# Side-chain swaps in a minibinder for dihydrofolate reductase

The target is dihydrofolate reductase.

Target sequence: MIKLIFASGEHGEFGTPTGMPWPRHKQDMQEFKRLTKNNLVVMGNETFKTLGSKPLPERTNLVLTNSVPYLGIDFDKDDVMYAKASKESFGAFLKYLDSSIDEDVFVIGGAGVLVDALPYAGVVFHTVFHKVTEEATVYLPFENFFDKLYDSRVFAKVQSRPSDDGKATFEIYVPQVKGHF

Starting binder: SKEKIADDILQIFIGYLVVQFFAINKWAGTDKDKLRELLKEMQKIDNDYQSLSDEEKEEVKKEFAQFHPPAEYWIEGIKALIKFAKRKLAEN

Predicted starting complex, target first:
């Protein structure tokens, strides 16, 4: 299944040049690992840089970048595959991956990759941080992302659960069944 | 458009290599017999390509030049996956 998993602030705050506009959150990181473990994770190169340019352990890591002509592989350094991104064909790419493996395809960021993936999502895992501690330089947009995710005709919110410390809310969305128009 | 169709074909081709990369990672920890089987299949592809004459390789490049990526990118991808699979088999 194609799944999105990401965190944001309440106003779409997504990133800074060096990381996230909130402190590291242990419970969020544990949930992220638990959900994505043994699956394929797909990310943009800017998101990979915020991970320290190191692959997430116990997951297959695919990094989308325009810095390669088609594909980039250097398994002598890191167990990471780089692939050229195409907005026009991203849906065909995700559908091919989803149909070809039994496990899940998790799109984890950046903002542009999440926007492009949203129409294909079977589940969306969204952690909402209620306070930001640093000015964000990257935002997930309301147009073409949160306006669709928060539209009850497009997605159903099937879970809303506070973190143990109350600093975040773990939300789960699923696409609406088409017979509900 | 021709650009849209060419991009779709390219992304499905890249997707194939990603699926093999995923399968190597999965089977390295769960089913090394399947990983050896995949390695044999990839090795056969590389061996068949390397057995072509220079003229035959040029014909293959011409056929792939119509559809992107060029054939050498395909073969370089397969060679990289062969190296990766061999390393994963050597890890206990």
């Amino acid at each position: 299944m194609i799944k999105l998993i990401f965190a944001s602030g309440e106003h779409g705050e997504f990133g800074t040049p060096t990381g996230m506009p909130w402190p590291r959150h242990k419970q969020d990181m544990q949930e992220f690992k638990r959900l994505t473990k043994n699956n394929l994770v797909v990310m943009g190169n800017e998101t990979f840089k915020t991970l320290g340019s190191k692959p997430l352990p116990e997951r297959t890591n695919l990094v989308l970048t325009n810095s390669v002509p088609y594909l980039g592989i250097d398994f002598d350094k890191d167990d990471v595959m780089y692939a050229k991104a195409s907005k026009e064909s991203f849906g065909a790419f995700l559908k091919y991956l989803d149909s070809s493996i039994d496990e899940d395809v998790f799109v984890i960021g950046g903002a542009g990759v999440l926007v492009d993936a949203l129409p294909y999502a079977g589940v969306v895992f969204h952690t909402v941080f209620h306070k930001v501690t640093e000015e964000a330089t990257v935002y997930l947009p309301f147009e073409n992302f949160f306006d669709k995710l928060y539209d009850s005709r497009v997605f159903a919110k099937v879970q809303s659960r506070p973190s143990d410390d109350g600093k975040a809310t773990f939300e789960i969305y699923v696409p609406q069944v088409k017979g509900h128009f | 458009s021709k650009e849209k169709i060419a991009d779709d074909i390219l992304q499905i081709f890249i997707g194939y290599l990603v699926v093999q990369f995923f399968a190597i990672n999965k089977w390295a920890g769960t089913d090394k017999d399947k990983l050896r089987e995949l390695l044999k299949e990839m090795q056969k592809i590389d061996n068949d390509y390397q057995s072509l004459s220079d003229e035959e390789k040029e014909e293959v490049k011409k056929e792939f030049a119509q559809f992107h990526p060029p054939a050498e990118y395909w073969i370089e991808g397969i060679k990289a996956l062969i190296k990766f699979a061999k390393r994963k088999l050597a890890e206990n």

All structures and effects on binding described here are computed rather than measured, so they may be mistaken.

## Step 1: F21M/F22I

Both phenylalanines sit on the binder's helix 1. F21 rests against the target's T60, F75, V80 and M81, and F22 against its N39, L40, T60, I101 and E103.

Predicted binding is far weaker, so the starting design remains the current lead. M21 trades target V80 for D79, and I22 loses target N39. Broad rings probably cover this largely nonpolar patch better than smaller side chains do, though the cost cannot be divided between the swaps.

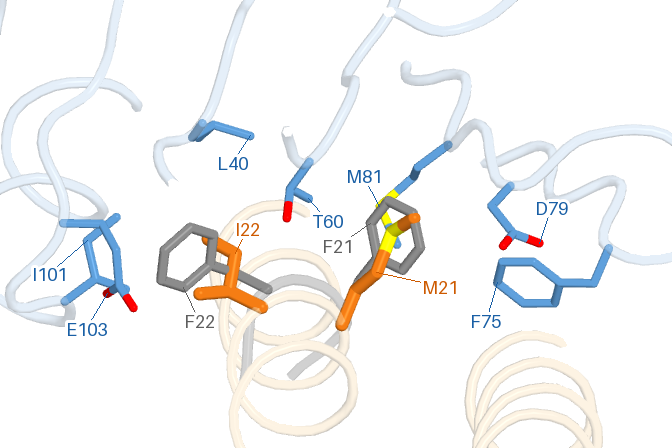
F21M/F22I, with old side chains in gray, new ones in orange, and target L40, T60, F75, D79, M81, I101 and E103 in blue. Dashes in these pictures mark polar contacts in a single prediction; only those that persist from model to model count as bonds in the text.

## Step 2: K4H/I12L

Earlier on helix 1, K4 lies against target E88 and hydrogen-bonds to its backbone, while I12 touches target Y96.

The predicted effect is neutral, and neither swap is kept. H4 loses the hydrogen bond, and L12 still meets Y96. One aliphatic side chain appears to stand in for another, and the lysine's bond seems to add little.

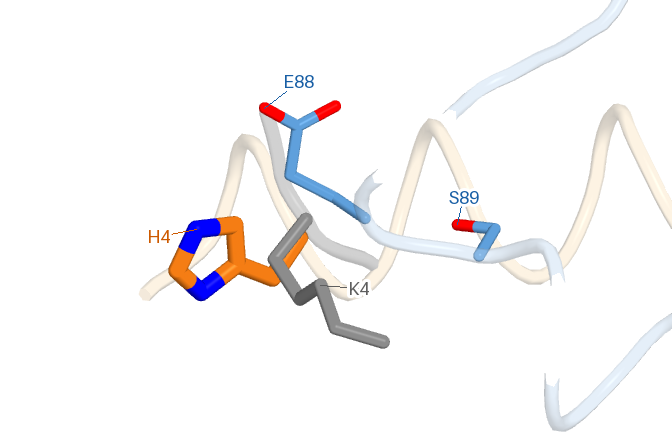
K4H beside target E88 and S89.

## Step 3: L10N/A80Q

L10, on helix 1, leans on target Y70. A80, on the binder's helix 4, sits against target I73 and F75.

The predicted effect is positive, and both swaps enter the current lead. N10 only grazes Y70, while Q80 stays against I73 and hydrogen-bonds to its backbone. Nearby, binder F21 shifts from target F75 to I73. A bond that alanine's side chain cannot make is a plausible source of the gain, but neither swap is tested alone.

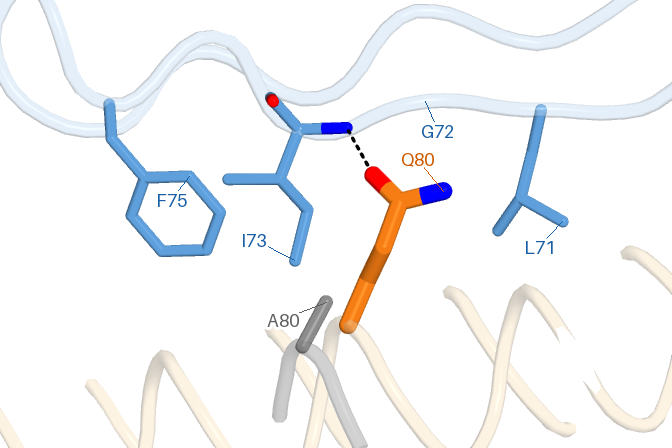
A80Q with target L71, G72, I73 and F75.

## Step 4: Y16W

Y16, in the middle of helix 1, touches target Y96. Tryptophan offers a larger ring system there.

Predicted binding hardly moves, so tyrosine stays. W16 meets the same Y96, while binder L81 loses touch with target I73. The extra ring surface finds no new partner, which may be why it brings no benefit.

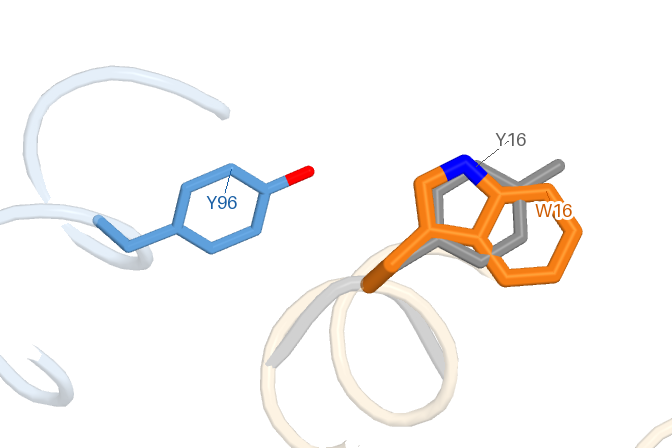
Y16W next to target Y96.

## Step 5: D8Q/F84H

On helix 1, D8 hydrogen-bonds to target S89 through both backbone and side chain, and touches target A92. On helix 4, F84 lies against target I73, F75 and D79.

The pair makes no real difference to predicted binding and is set aside. Q8 retains only the backbone bond. H84 gives up I73 but hydrogen-bonds to D79. Gains and losses may cancel, or neither original side chain may matter much.

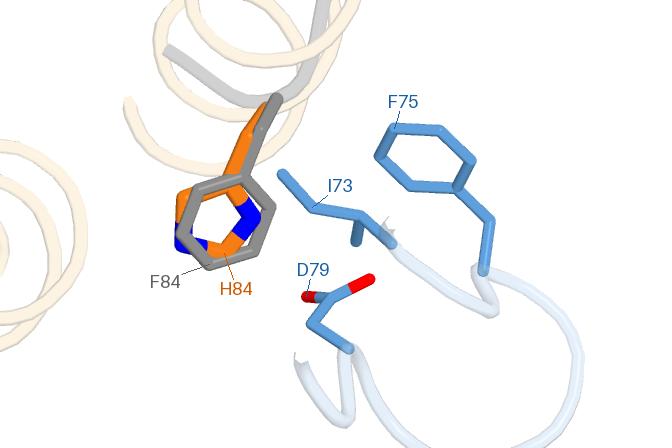
F84H among target I73, F75 and D79.

## Step 6: V18L/W74I

V18, on helix 1, nestles in a hydrophobic cluster of target L40, L62, M81, F93 and L97. W74, on helix 4, touches target Y70.

Predicted binding weakens, and both swaps are dropped. L18 reaches the same cluster, but binder Q11 and I14 lose target F93, and I74 has no lasting contact with the target. The longer leucine may nudge helix 1 outward, the loss of the ring at 74 may hurt, or both.

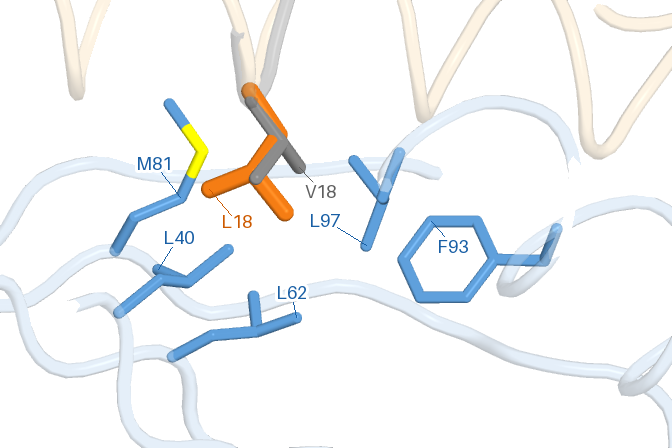
V18L with target L40, L62, M81, F93 and L97.

## Step 7: F84K

This swap puts a flexible, positively charged side chain on helix 4, where F84 meets target I73, F75 and D79.

The predicted effect is negligible, and F84 remains. K84 keeps F75 and forms a salt bridge with D79, but binder K88 loses its own bridge to that aspartate. The charge pairing seems simply to pass from one lysine to another.

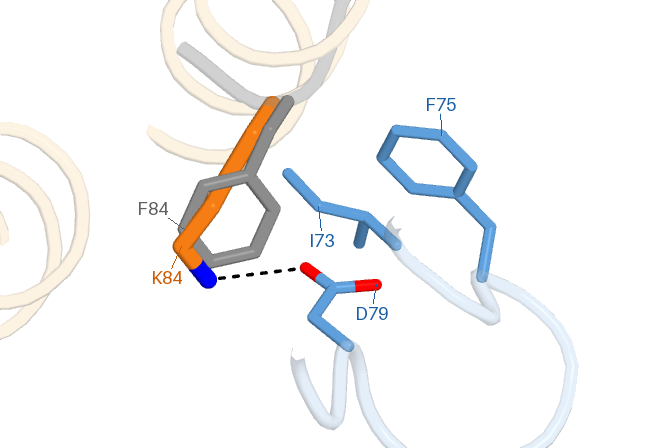
F84K near target I73, F75 and D79.

## Step 8: Y16L

Binder Y16, the helix 1 neighbor of target Y96, now exchanges its ring for a smaller aliphatic side chain.

Predicted binding is about the same, leaving the current lead in place. L16 still reaches Y96. With tyrosine, tryptophan and leucine faring alike, this contact apparently needs no particular shape or aromatic character.

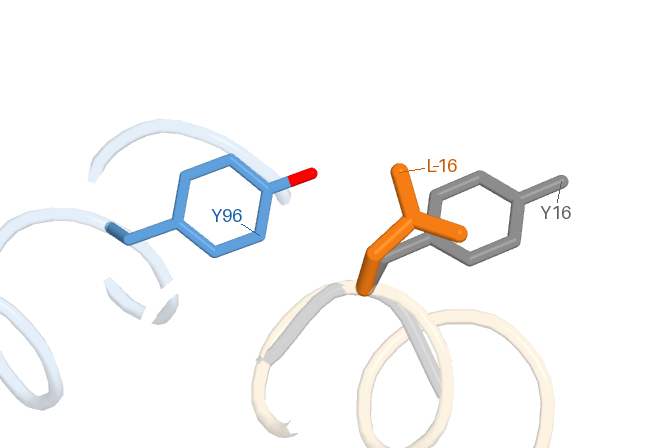
Y16L next to target Y96.

## Step 9: V19M/K26H

V19, on helix 1, fits against target Y96, S100 and I101. Two turns along, K26 forms a salt bridge with target E103.

Here the predicted effect is negative, and the pair is discarded. M19 holds on to S100 alone, H26 scarcely reaches E103, and binder V18 loses target L40. Methionine may fit poorly where compact valine sat, and histidine, shorter and mostly uncharged, is an unlikely substitute for lysine in a salt bridge. Either could account for the decline.

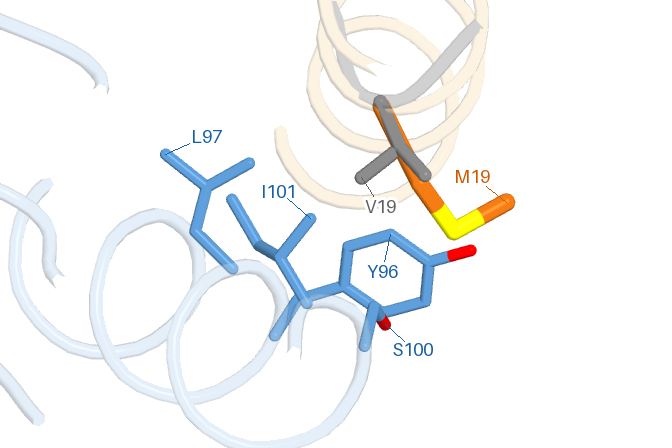
V19M with target Y96, L97, S100 and I101.

## Step 10: W74F

On helix 4, W74 rests against target Y70. Phenylalanine keeps the position aromatic with less bulk.

Predicted binding is stronger, and W74F joins the current lead. F74 still touches Y70, and binder I14 loses target F93, so the contacts do not explain the gain. Perhaps the smaller ring settles more easily between the binder and this target loop.

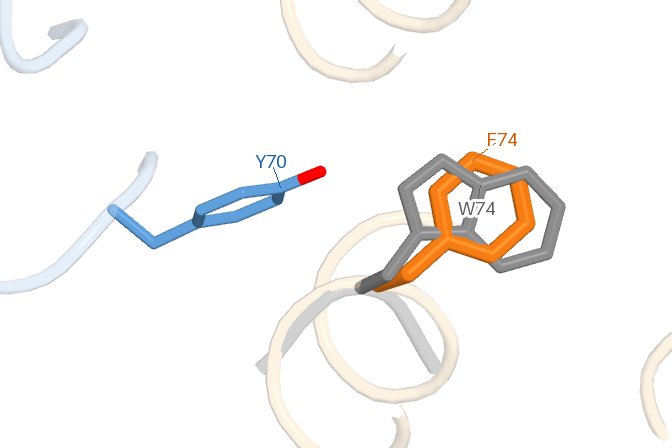
W74F beside target Y70.

## Step 11: Q11A/R87Q

Q11, on helix 1, hydrogen-bonds to the backbone of target K84 and lies along target A85, S86 and S89. R87, on helix 4, bonds to the backbone of target F75 and forms a salt bridge with target D79.

Little changes in predicted binding, and the swaps are not carried forward. Both new side chains merely brush the target, and binder D7 loses its side-chain bonds to S86 and S89 while gaining a backbone bond to S89. Such polar links may be worth little because water competes for the same groups.

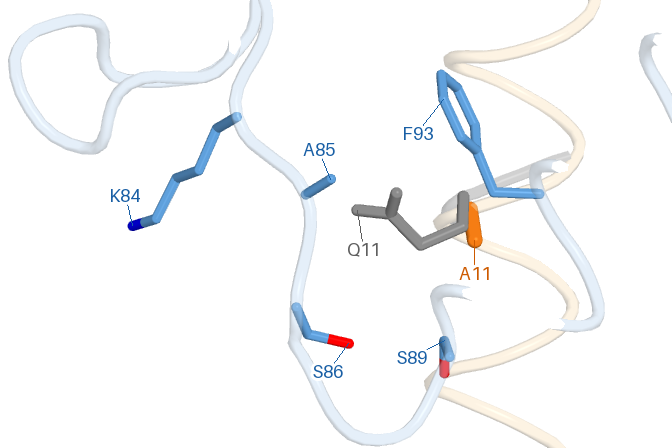
Q11A with target K84, A85, S86, S89 and F93.

## Step 12: G29K

G29, late in helix 1, has no consistent contact with the target. Lysine adds both length and a positive charge.

The predicted effect is neutral, so glycine stays. K29 makes only glancing contact with target E58 and forms no salt bridge. An opposite charge in the neighborhood is apparently not enough when the pairing stays loose.

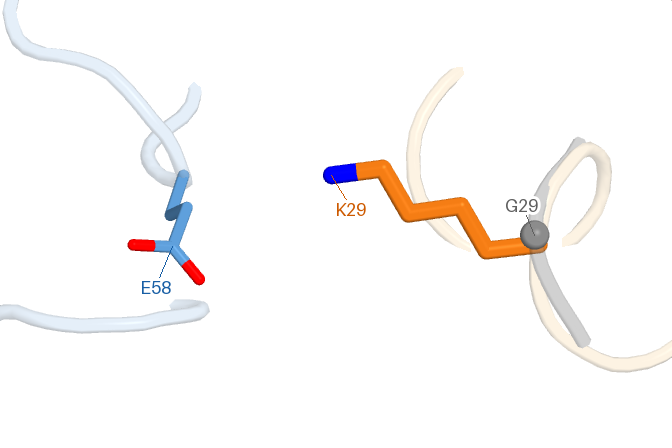
G29K and target E58.

## Step 13: L81Q

L81, on helix 4, lies against target I73. Glutamine is similar in size but ends in a polar amide.

Predicted binding is weaker, and the current lead keeps its leucine. Q81 only skims target L71, I73 and M81. These nonpolar side chains probably offer an amide little in return for the water it must shed.

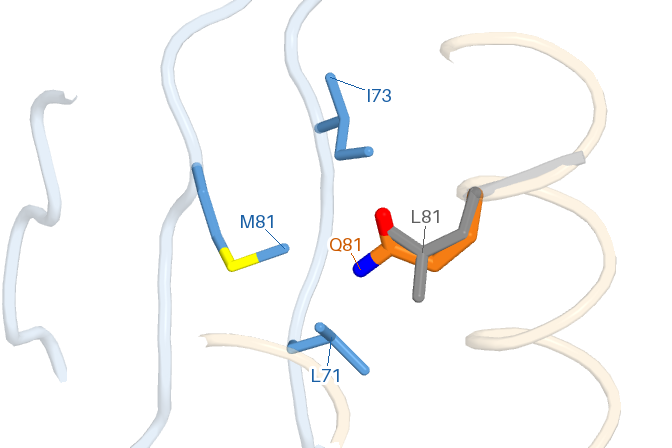
L81Q facing target L71, I73 and M81.

## Step 14: I12E

This swap places a negative charge on helix 1, where I12 touches target Y96.

No clear shift in predicted binding follows, and isoleucine is retained. E12 still lies against Y96, although binder D7 loses its hydrogen bonds to target S86 and S89. Glutamate's carbon stem may supply the contact while its charged tip stays in water.

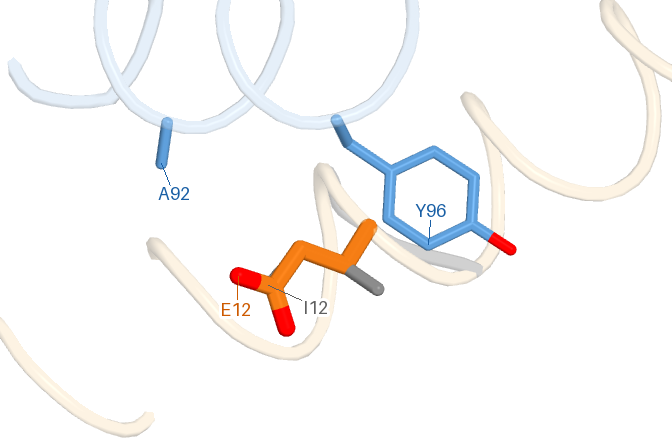
I12E near target A92 and Y96.

## Step 15: F13Y/F84L

F13, on helix 1, is only just in reach of target Y70. F84, on helix 4, contacts target I73, F75 and D79.

Predicted binding holds level, and the current lead is unchanged. Y13 remains marginal, and L84 keeps the partners that phenylalanine had. Taken with histidine and lysine, this suggests that position 84 accepts very different chemistries. Binder F74 also loses Y70 at no evident cost, so its benefit may not come from that contact.

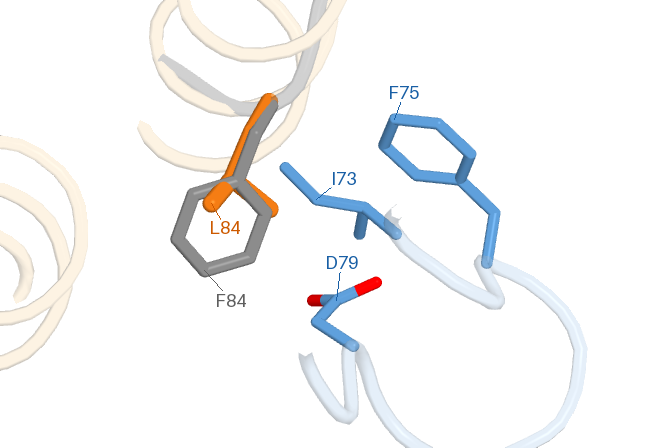
F84L among target I73, F75 and D79.

## Step 16: I12Y/F22Y

Two helix 1 residues become tyrosine: I12, next to target Y96, and F22, which spans target N39, L40, T60, I101 and E103.

The predicted effect is close to nil, and neither is adopted. Y12 adds contact with target A92. Y22 preserves the ring's contacts and hydrogen-bonds to E103 and the backbone of target N38. The new bonds may only repay the cost of taking the hydroxyl out of water, or be offset as binder F74 and L81 slip from target Y70 and I73.

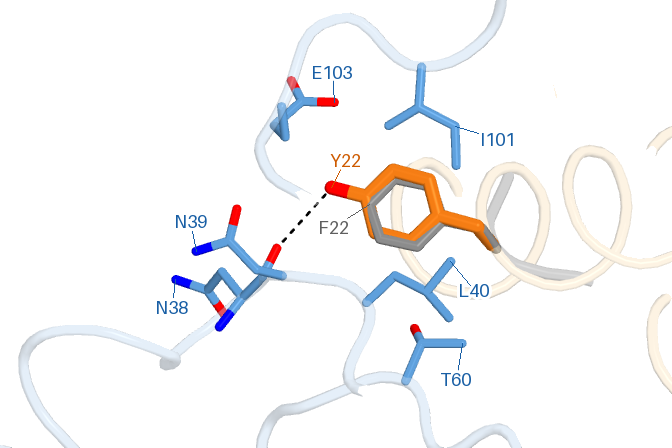
F22Y with target N38, N39, L40, T60, I101 and E103.

## Step 17: Q11I/F22L

Both helix 1 positions turn aliphatic. Q11 bonds to the backbone of target K84 and touches target A85, S86 and S89, while F22 covers target N39, L40, T60, I101 and E103.

The result is weaker predicted binding, so both swaps are left behind. I11 gives up the bond and turns toward target A92, F93 and Y96, and L22 loses N39 and L40. Both variants without a ring at 22 fare worse while tyrosine is tolerated, which hints that the ring matters, although each came with a second swap.

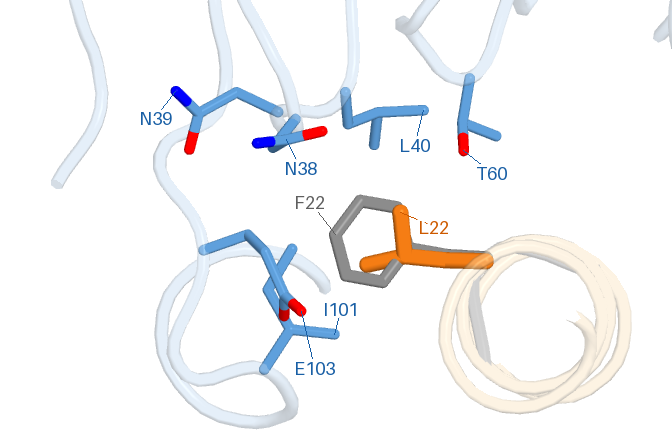
F22L with target N38, N39, L40, T60, I101 and E103.

## Step 18: P69V

The binder's P69 sits in the loop before helix 4 and touches target Y70. Valine is similar in size but lacks proline's ring.

The predicted effect is positive, and the swap is kept. V69 has only slight contact with Y70, while neighboring binder P70 now settles against it. Freeing the backbone may let the loop seat that proline better, though the contacts alone do not establish this.

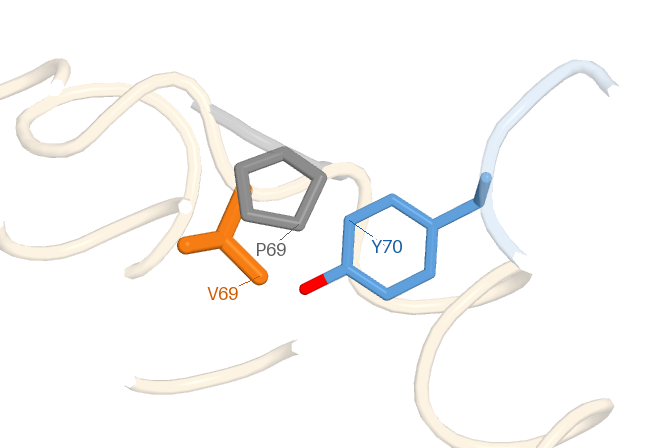
Binder P69V beside target Y70.

## The best design and what the target favors

The best design comes from step 18 and carries L10N/P69V/W74F/A80Q. Its predicted binding is far stronger than that of the starting design, and its interface is modelled with confidence.

Final binder: SKEKIADDINQIFIGYLVVQFFAINKWAGTDKDKLRELLKEMQKIDNDYQSLSDEEKEEVKKEFAQFHVPAEYFIEGIKQLIKFAKRKLAEN

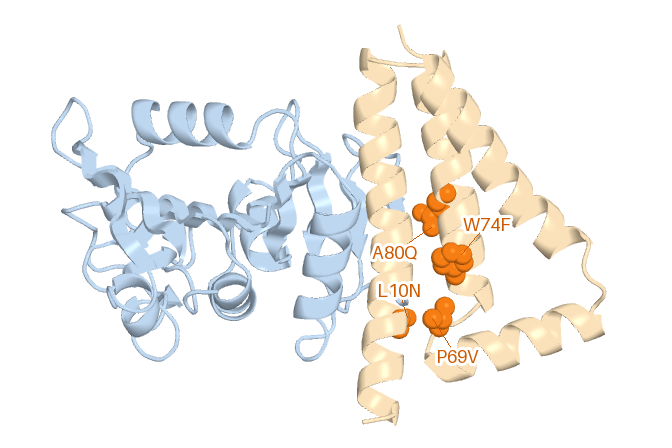
The whole final complex, with the target in pale blue, the binder in pale orange and the side chains that differ from the start as orange spheres.

The predictions favor a hydrophobic center on binder helix 1. That means compact valines at 18 and 19, facing the target's L40/L62/M81 cluster and its Y96/I101 surface, and aromatic rings at 21 and 22 around target T60. Beside them, binder K26 pairs with target E103. These preferences all come from paired swaps, so the weight of each position is uncertain.

Along the target's stretch from Y70 to F75, single swaps give clearer evidence. The predictions prefer nonpolar leucine to glutamine at binder position 81, phenylalanine to tryptophan at 74, and valine to proline at 69. They also favor a glutamine at 80 that reaches the backbone of target I73, at least together with asparagine at 10.

Binder positions 12, 16 and 84 accept varied side chains, and extra polar contacts do not reliably strengthen predicted binding. The changes to avoid appear to be those that disturb the nonpolar fit or its flanking salt bridge: longer side chains at 18 and 19, loss of the rings at 21, 22 or 74, loss of the charge at 26 and, most directly shown, a polar amide at 81.